Editing an antibody against an HMA domain-containing protein

The target is an HMA domain-containing protein from Gammaproteobacteria: MAKVHLQLSGLTCGGCVNKVTQALMEVEGVESVEVSQTAADIEGSASLEDLIDAVEDAGYEAEKA

The starting antibody Fv, numbered sequentially along each chain, is: VH: EVQLVESGGGLVQPGGSLRLSCAASGYTISDYSMHWVRQAPGKGLEWVGYNSLYFDDTNYNEKFKGRFTISSDKSKNTAYLQMNSLRAEDTAVYYCSRLDDNHSFDYWGQGTLVTVSS VL: DIQMTQSPSSLSASVGDRVTITCRASQAIRKWLAWYQQKPGKAPKLLIYSASTLQTGVPSRFSGSGSGTDFTLTISSLQPEDFATYYCQEFRGGTATFGQGTKVEIK

In silico complex, binder last:
């Protein structure tokens, strides 16, 4: 089981953490997610590319930390 | 039902300071970031920055860093734009607007005019 | 930072014309693009969010399309009240950027 650490930007609202969390949890292979304003920690088998795409599809920016 | 009302605009000399207020009603300002957008006479919209009470966070258009400070007071449901070291090119109508869940500015105030002139 | 380029800068049209305005982002922004209408002396009004979704109360003659970098606002049959300036906008990464505006004038 791999860990992925993302650096996040664009989270400005009370619901933004929840939106990013939900977007990451919906990616196939994700087992757990912990999200803050500036970072996400993801465990599971999902690829880095799929995780970044999910965050960007939700309206935010992500890069490998 | 959501309303934003700016106040505090007026005439000020170059080098002066002015504080604008944005009183919000119909929602709690900690739920969404509050942004300031300005428009010089005859020009387009220029984003100034935001404050997020939820994250205790601000960000600015780099053009204004060091001169402008954006803050909010939850108890008054009001956002503020403090402008220092004002210049003639800061003459504009200043709007406040909130950023919604779709990354869009869904409600705007009517604007307050700031004129910087000797 | 993302640059937002609108074209044309201005256009003249008659009531009933189909009007098309484009907005190009310097980086991909997915669907996260909004359109605003502004009349002289008034605040901007949100027309379209998420590239193609009409804000409540906006007439159906307005439509938006596009994703990624290229976006279009269309007015299918221009009405007298539609003579205004239109702006696109994005917010991603902690900053907002507006296009420079497109003025729609009566021919």
């Amino acid at each position: 089981m791999a860990k992925v650490h993302l650096q996040l930007s664009g989270l400005t609202c009370g619901g933004c953490v929840n939106k990013v969390t939900q977007a990451l949890m919906e990616v196939e292979g994700v087992e757990s997610v912990e999200v803050s304003q500036t970072a996400a920690d993801i465990e599971g088998s999902a690829s880095l590319e799929d995780l970044i795409d999910a965050v960007e599809d939700a309206g935010y920016e992500a890069e490998k930390a | 039902e959501v309303q934003l009302v700016e106040s505090g605009g007026g005439l000020v000399q170059p080098g002066g300071s002015l504080r604008l207020s944005c009183a919000a009603s119909g929602y709690t300002i900690s739920d969404y970031s509050m942004h300031w957008v300005r428009q010089a006479p005859g020009k387009g919209l220029e984003w100034v920055g935001y404050n997020s009470l939820y994250f205790d966070d601000t960000n600015y258009n780099e053009k204004f860093k060091g001169r402008f400070t954006i803050s909010s007071d939850k108890s008054k449901n009001t956002a503020y734009l403090q402008m220092n070291s004002l210049r003639a090119e800061d003459t504009a109508v200043y709007y406040c607007s909130r950023l919604d869940d779709n990354h869009s500015f869904d409600y705007w105030g009517q604007g307050t005019l700031v004129t910087v002139s000797s | 930072d993302i640059q937002m380029t609108q074209s044309p800068s201005s256009l003249s049209a008659s009531v009933g014309d189909r009007v098309t305005i484009t907005c190009r982002a310097s980086q991909a922004i997915r669907k996260w693009l909004a359109w605003y209408q502004q009349k002289p002396g008034k605040a901007p009004k949100l027309l379209i969010y998420s590239a193609s979704t009409l804000q409540t109360g906006v007439p159906s003659r307005f439509s938006g399309s596009g994703s990624g970098t290229d976006f279009t606002l269309t007015i299918s049959s221009l009405q007298p009240e539609d003579f205004a300036t239109y702006y696109c906008q994005e917010f991603r990464g902690g900053t907002a950027t507006f296009g420079q505006g497109t003025k729609v004038e009566i021919k």

All structures and binding outcomes here come from prediction, not from measurement.

The first candidate carries heavy-chain Ser30Thr, and its predicted affinity for the target is about unchanged. Neither serine nor threonine makes a steady target contact from this CDR-H1 position, so the added methyl group probably has little to act on. The starting design remains the parent, meaning the best design so far and the base for the next edit.

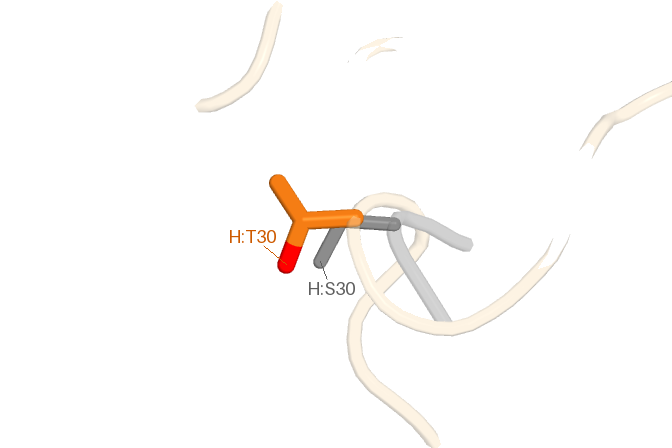
Heavy-chain Ser30Thr, with the old side chain gray and the new one orange; target residues, blue in these close-ups, are too distant to appear here. These views use one predicted model apiece and draw its polar contacts as dashes; the text follows the consensus of the predictions, so the two can differ.

After light-chain Gly93Thr, the binder is expected to lose affinity relative to the parent. The glycine in CDR-L3 only grazes target Ser9, Gly10 and Glu61, whereas threonine rests against Glu61. A new contact is not necessarily a gain: the branched side chain may crowd this spot or restrict a loop shape that glycine allows. Glycine stays.

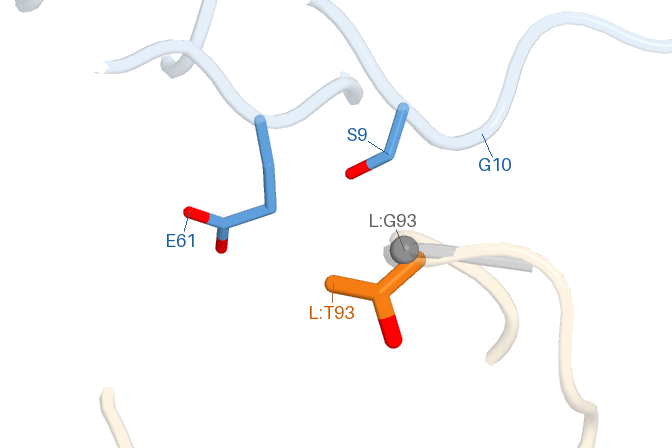
Light-chain Gly93Thr beside target Ser9, Gly10 and Glu61.

Swapped into the parent, heavy-chain Ser52Lys severely impairs predicted binding. This CDR-H2 serine hydrogen-bonds to the backbone of target Thr12. With lysine, no reliable model of the complex emerges, so there are no new contacts to read. A long, charged side chain probably cannot fit where a small hydroxyl reaches the target's main chain. The edit is dropped.

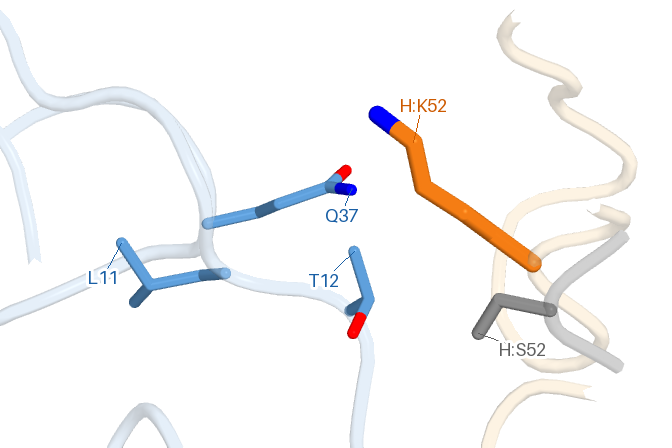
Heavy-chain Ser52Lys laid onto the parent's pose, with target Leu11, Thr12 and Gln37.

The candidate combining heavy-chain Ser52Asp and Leu99Arg with light-chain Arg30Glu is predicted to bind far worse. In the parent, heavy-chain Ser52 bonds to target Thr12, Leu99 in CDR-H3 brushes the same residue, and light-chain Arg30 in CDR-L1 forms salt bridges with target Asp53, Glu56 and Asp57. The candidate cannot be placed on the target with confidence. New charges near Thr12 and an acid facing other acids are both plausible causes, but this comparison cannot separate them. None of the edits is kept.

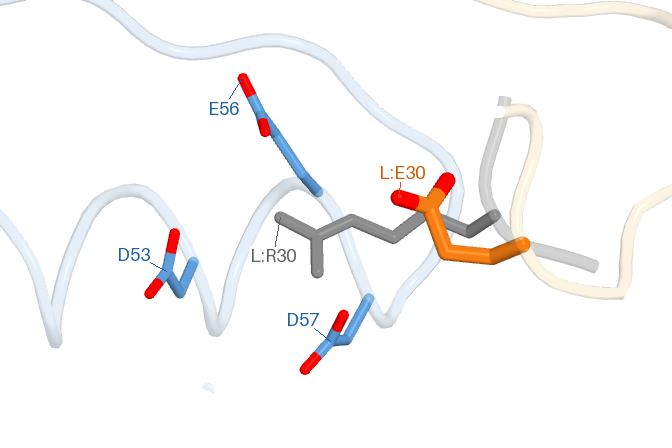
Light-chain Arg30Glu with target Asp53, Glu56 and Asp57.

In the predictions, heavy-chain Asp57Ser appears to boost binding. Both aspartate and serine hydrogen-bond from CDR-H2 to target Gln37, so the contacts alone do not explain the gain. One possibility is that serine keeps the bond while removing a negative charge that is costly to bring near an acidic target. This candidate becomes the parent.

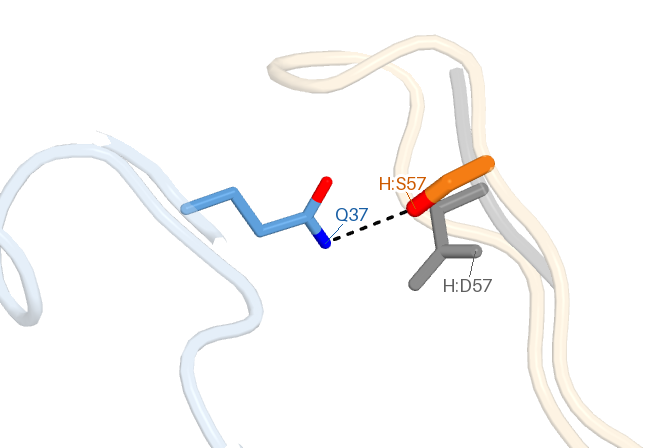
Heavy-chain Asp57Ser next to target Gln37.

With heavy-chain Ser30Thr and His103Asn plus light-chain Gly94Asn, computed affinity increases. In CDR-H3, Asn103 keeps the histidine's hydrogen bond to the backbone of target Gly59 but gives up its packing against Gly59 and Tyr60. In CDR-L3, Asn94 bonds to the backbone of target Gly10, which glycine only skimmed. Heavy-chain Thr30 now lightly touches target Gly14.

Neighbors adjust too. Heavy-chain Asp31 gains a main-chain bond with target Gly14, the backbone of light-chain Gly93 bonds to target Glu61, and light-chain Trp32 shifts its hydrogen bond from the backbone of target Asp57 to that of Glu56. Heavy-chain Tyr54 and Phe55 lose their packing with target Cys13. The added hydrogen bonds may outweigh the lost packing, though no single edit can take the credit. All three pass into the new parent.

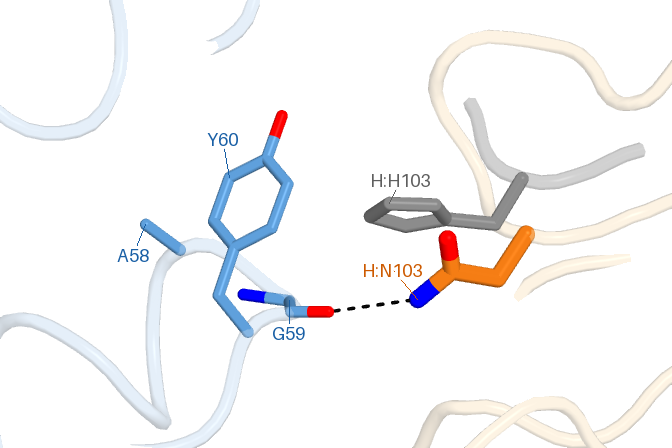
Heavy-chain His103Asn with target Ala58, Gly59 and Tyr60.

After light-chain Ile29Leu, the binder shows a modelled loss in affinity. Neither residue holds a steady contact with the target from this CDR-L1 position. Across the interface, heavy-chain Ser52 stops packing against target Thr12, but the contacts do not reveal how the edit would cause that. The parent is unchanged.

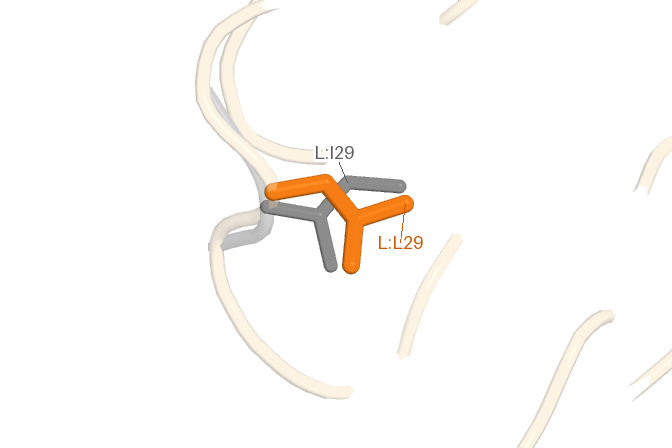
Light-chain Ile29Leu, with no target residue near enough to draw.

Introduced into the parent, heavy-chain Tyr32Gln leaves predicted binding about the same. Both side chains make only glancing contact with target Cys13, which suggests that the aromatic ring at this CDR-H1 position contributes little to the interface. The edit is not carried forward.

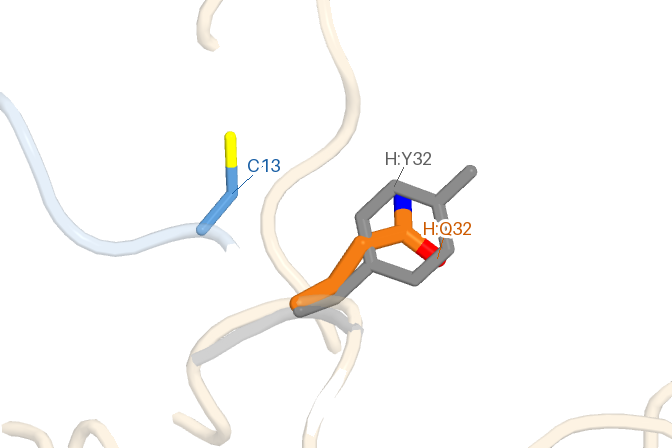
Heavy-chain Tyr32Gln near target Cys13.

The light-chain Asn94Glu candidate probably binds worse, according to the prediction. Asparagine's hydrogen bond to the backbone of target Gly10 gives way to glutamate lying against Ser9. Next door, the backbone of light-chain Gly93 trades its bond to target Glu61 for one to Gly10. Glutamate lacks the amide's hydrogen-bond donor and adds negative charge to a loop near target Glu61, and either could account for the loss. Asparagine is retained.

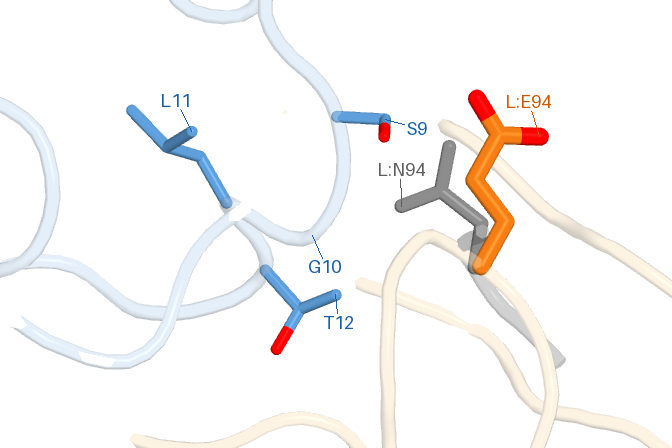
Light-chain Asn94Glu alongside target Ser9, Gly10, Leu11 and Thr12.

Together, heavy-chain Tyr50His and Ser52Asn and light-chain Arg30Tyr appear to compromise modelled binding severely. In the parent, Tyr50 and Ser52 of CDR-H2 both press against target Thr12, with the serine also bonding to its backbone, while light-chain Arg30 pairs with the target's acidic helix. The candidate has no dependable bound arrangement. It likely disturbs two separate anchors at once, although each edit's share is unknown. All three are discarded.

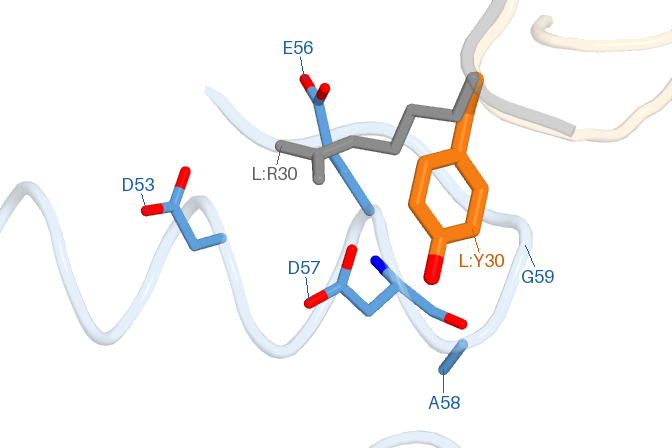
Light-chain Arg30Tyr laid onto the parent's pose, with target Asp53, Glu56, Asp57, Ala58 and Gly59.

With heavy-chain Phe55Gly and light-chain Phe91Leu and Gly93Ile, predicted affinity falls steeply. The parent's heavy-chain Phe55, in CDR-H2, lies across target Leu11, Thr12, Val17 and Gln37. In CDR-L3, Phe91 covers target Gly10 and Thr12, and the Gly93 backbone bonds to target Glu61. The edited complex is too uncertain to interpret. Removing both rings plausibly strips away packing surface, and isoleucine adds bulk where threonine was already unfavorable, but the effects are not isolated. The parent stands.

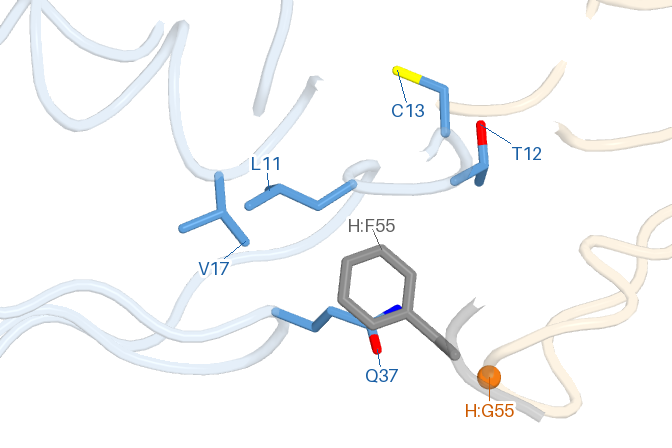
Heavy-chain Phe55Gly with target Leu11, Thr12, Cys13, Val17 and Gln37.

After heavy-chain Ser52Val, the binder is expected to have lower affinity than the parent. Valine still sits against target Thr12 but has no hydroxyl to bond to its backbone. Heavy-chain Phe55 also loses its packing with target Leu11 and Thr12. New main-chain bonds, from heavy-chain Ser33 to target Thr12 and from light-chain Gly93 to target Gly10, apparently do not compensate. Read alongside the lysine result, this suggests that the position needs both small size and a well-placed hydrogen-bonding group. Serine stays.

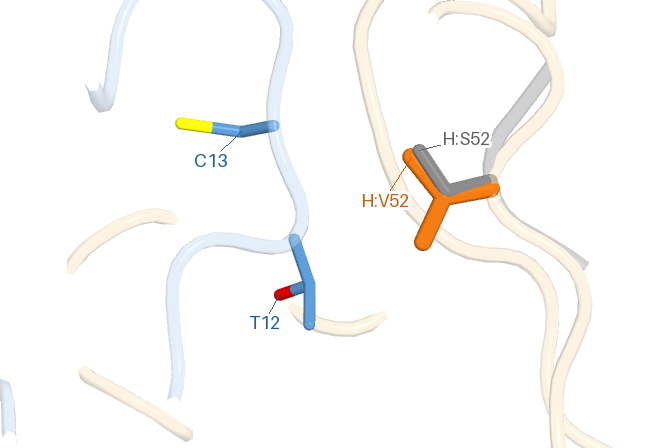
Heavy-chain Ser52Val beside target Thr12 and Cys13.

Placed alone in the parent, light-chain Arg30Glu greatly impairs computed binding. Arginine's salt bridges to target Asp53, Glu56 and Asp57 vanish, and glutamate, though still touching Glu56, sits close to the like charges of Glu56 and Asp57. Light-chain Arg92 also loses its salt bridge to target Glu56, and heavy-chain Asp31 its bond to target Gly14. Heavy-chain Tyr54 and Phe55 regain contact with target Cys13, and the bond from light-chain Trp32 returns to target Asp57. Replacing attraction with repulsion is the natural explanation, and this single edit shows that the reversal suffices for a large predicted loss. Arginine is kept.

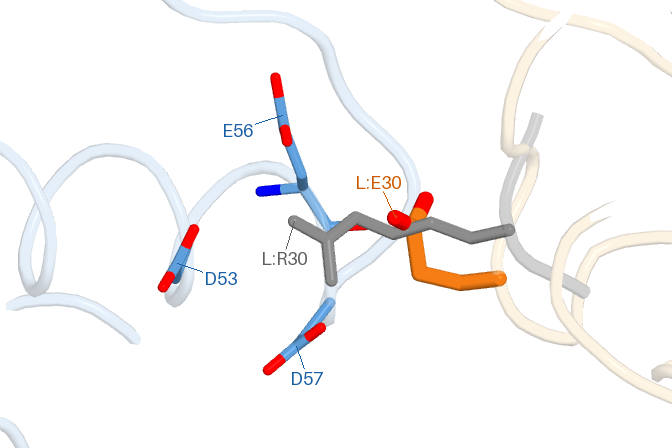
Light-chain Arg30Glu facing target Asp53, Glu56 and Asp57.

The candidate pairing heavy-chain Leu53Ala with light-chain Ile29Leu is predicted to bind better. Neither position, in CDR-H2 and CDR-L1 respectively, makes steady target contact before or after. Nearby, heavy-chain Thr30 gains a main-chain bond with target Gly14 and heavy-chain Tyr54 settles against target Cys13, while light-chain Arg30 loses packing with target Asp57 but keeps the salt bridge. Since Ile29Leu alone was unfavorable in this same parent, the gain points to Leu53Ala, by itself or in combination. The smaller side chain may let the heavy-chain loops seat more closely. Both edits enter the new parent.

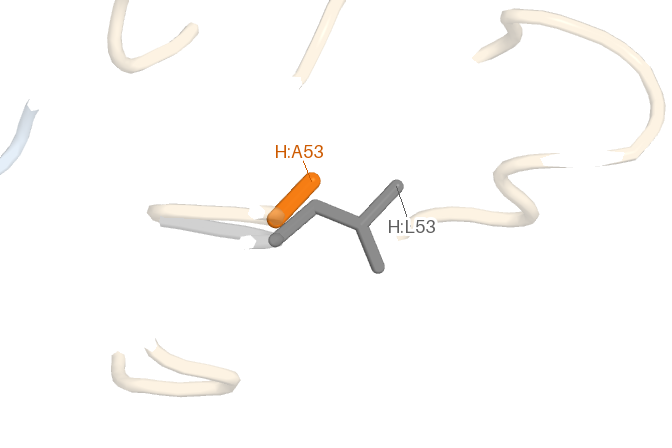
Heavy-chain Leu53Ala, with no target residue close enough to show.

In the model, heavy-chain Asp31Glu and Ser33Thr with light-chain Phe91Met appear to weaken binding sharply. In CDR-H1, Glu31 loses the main-chain bond to target Gly14 and merely brushes Cys13, while Thr33 stays against target Thr12 without serine's hydrogen bond. Light-chain Met91 makes no lasting contact where phenylalanine covered target Gly10 and Thr12. Heavy-chain Phe55 also leaves target Val17 and light-chain Gly93 loses its bond to target Glu61, although light-chain Arg30 gains packing with target Asp53. Each edit looks conservative, yet together they seem to spoil a precise fit. None is adopted.

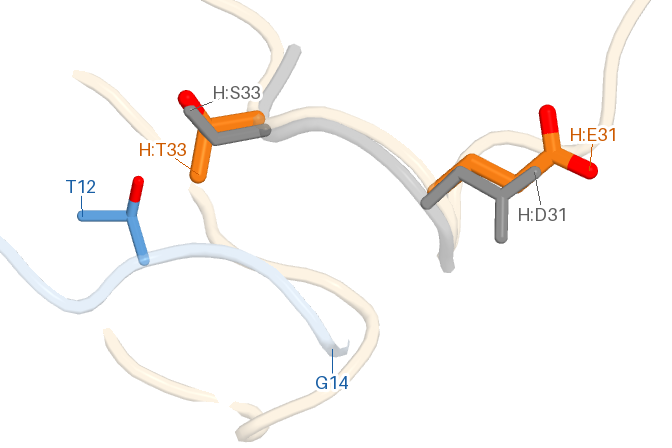
Heavy-chain Ser33Thr and Asp31Glu with target Thr12 and Gly14.

With heavy-chain Ser52Asn and light-chain Gly93Phe, expected affinity drops far below the parent's. The serine had packed against target Thr12 and bonded to its backbone, and the glycine's backbone had bonded to target Glu61. No trustworthy placement is found for the candidate. Both edits enlarge small residues at positions already sensitive to substitution, so crowding at either or both is a reasonable inference. The parent is retained.

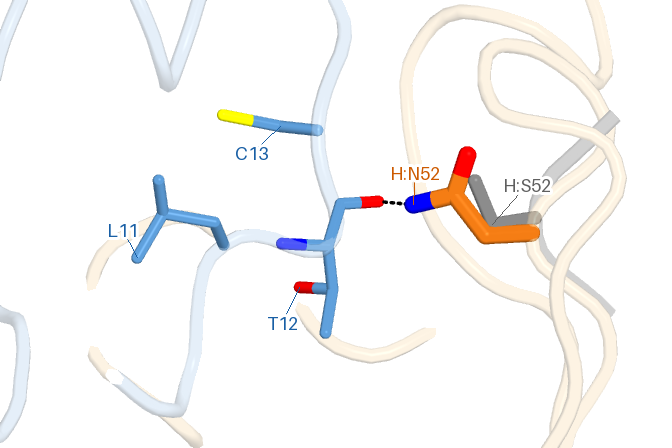
Heavy-chain Ser52Asn with target Leu11, Thr12 and Cys13.

The best design overall carries heavy-chain Ser30Thr, Leu53Ala, Asp57Ser and His103Asn, with light-chain Ile29Leu and Gly94Asn. It is predicted to bind far better than the starting design, and its interface is modelled with confidence.

Its sequence is: VH: EVQLVESGGGLVQPGGSLRLSCAASGYTITDYSMHWVRQAPGKGLEWVGYNSAYFDSTNYNEKFKGRFTISSDKSKNTAYLQMNSLRAEDTAVYYCSRLDDNNSFDYWGQGTLVTVSS VL: DIQMTQSPSSLSASVGDRVTITCRASQALRKWLAWYQQKPGKAPKLLIYSASTLQTGVPSRFSGSGSGTDFTLTISSLQPEDFATYYCQEFRGNTATFGQGTKVEIK

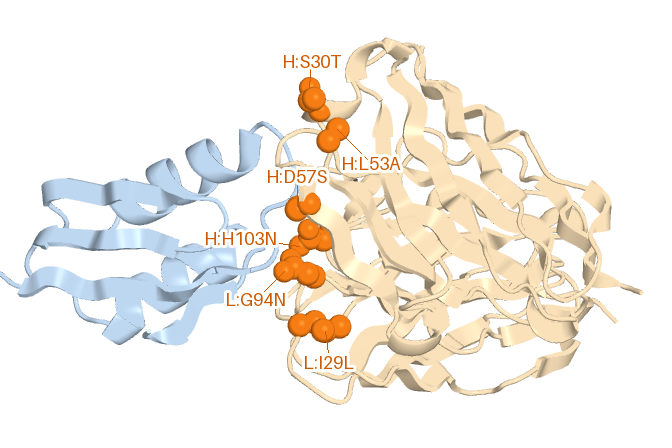
The whole final complex, with the target pale blue, the binder pale orange and the side chains that differ from the start as orange spheres.

The predictions favor a binder that holds two regions of this target. One is the loop from Gly10 to Gly14, centered on Thr12. Aromatic rings at heavy-chain Tyr50, Tyr54 and Phe55 and light-chain Phe91 pack around it, while compact polar side chains at heavy-chain Ser33 and Ser52 and light-chain Asn94 supply hydrogen bonds. Single edits support Ser52 and Asn94; the case for the others rests on contacts or combined edits.

The other region is the acidic surface of target Asp53, Glu56, Asp57 and Glu61. It suits positive side chains at light-chain Arg30 and Arg92, with light-chain Trp32 and heavy-chain Asn103 bonding to the nearby target backbone. Around these anchors, the predictions prefer glycine at light-chain 93, a neutral serine at heavy-chain 57 and, at least alongside light-chain Leu29, a small alanine at heavy-chain 53. They disfavor acids at light-chain 30 and 94, larger residues at heavy-chain 52 and light-chain 93, and sets of edits that replace the rings surrounding target Thr12.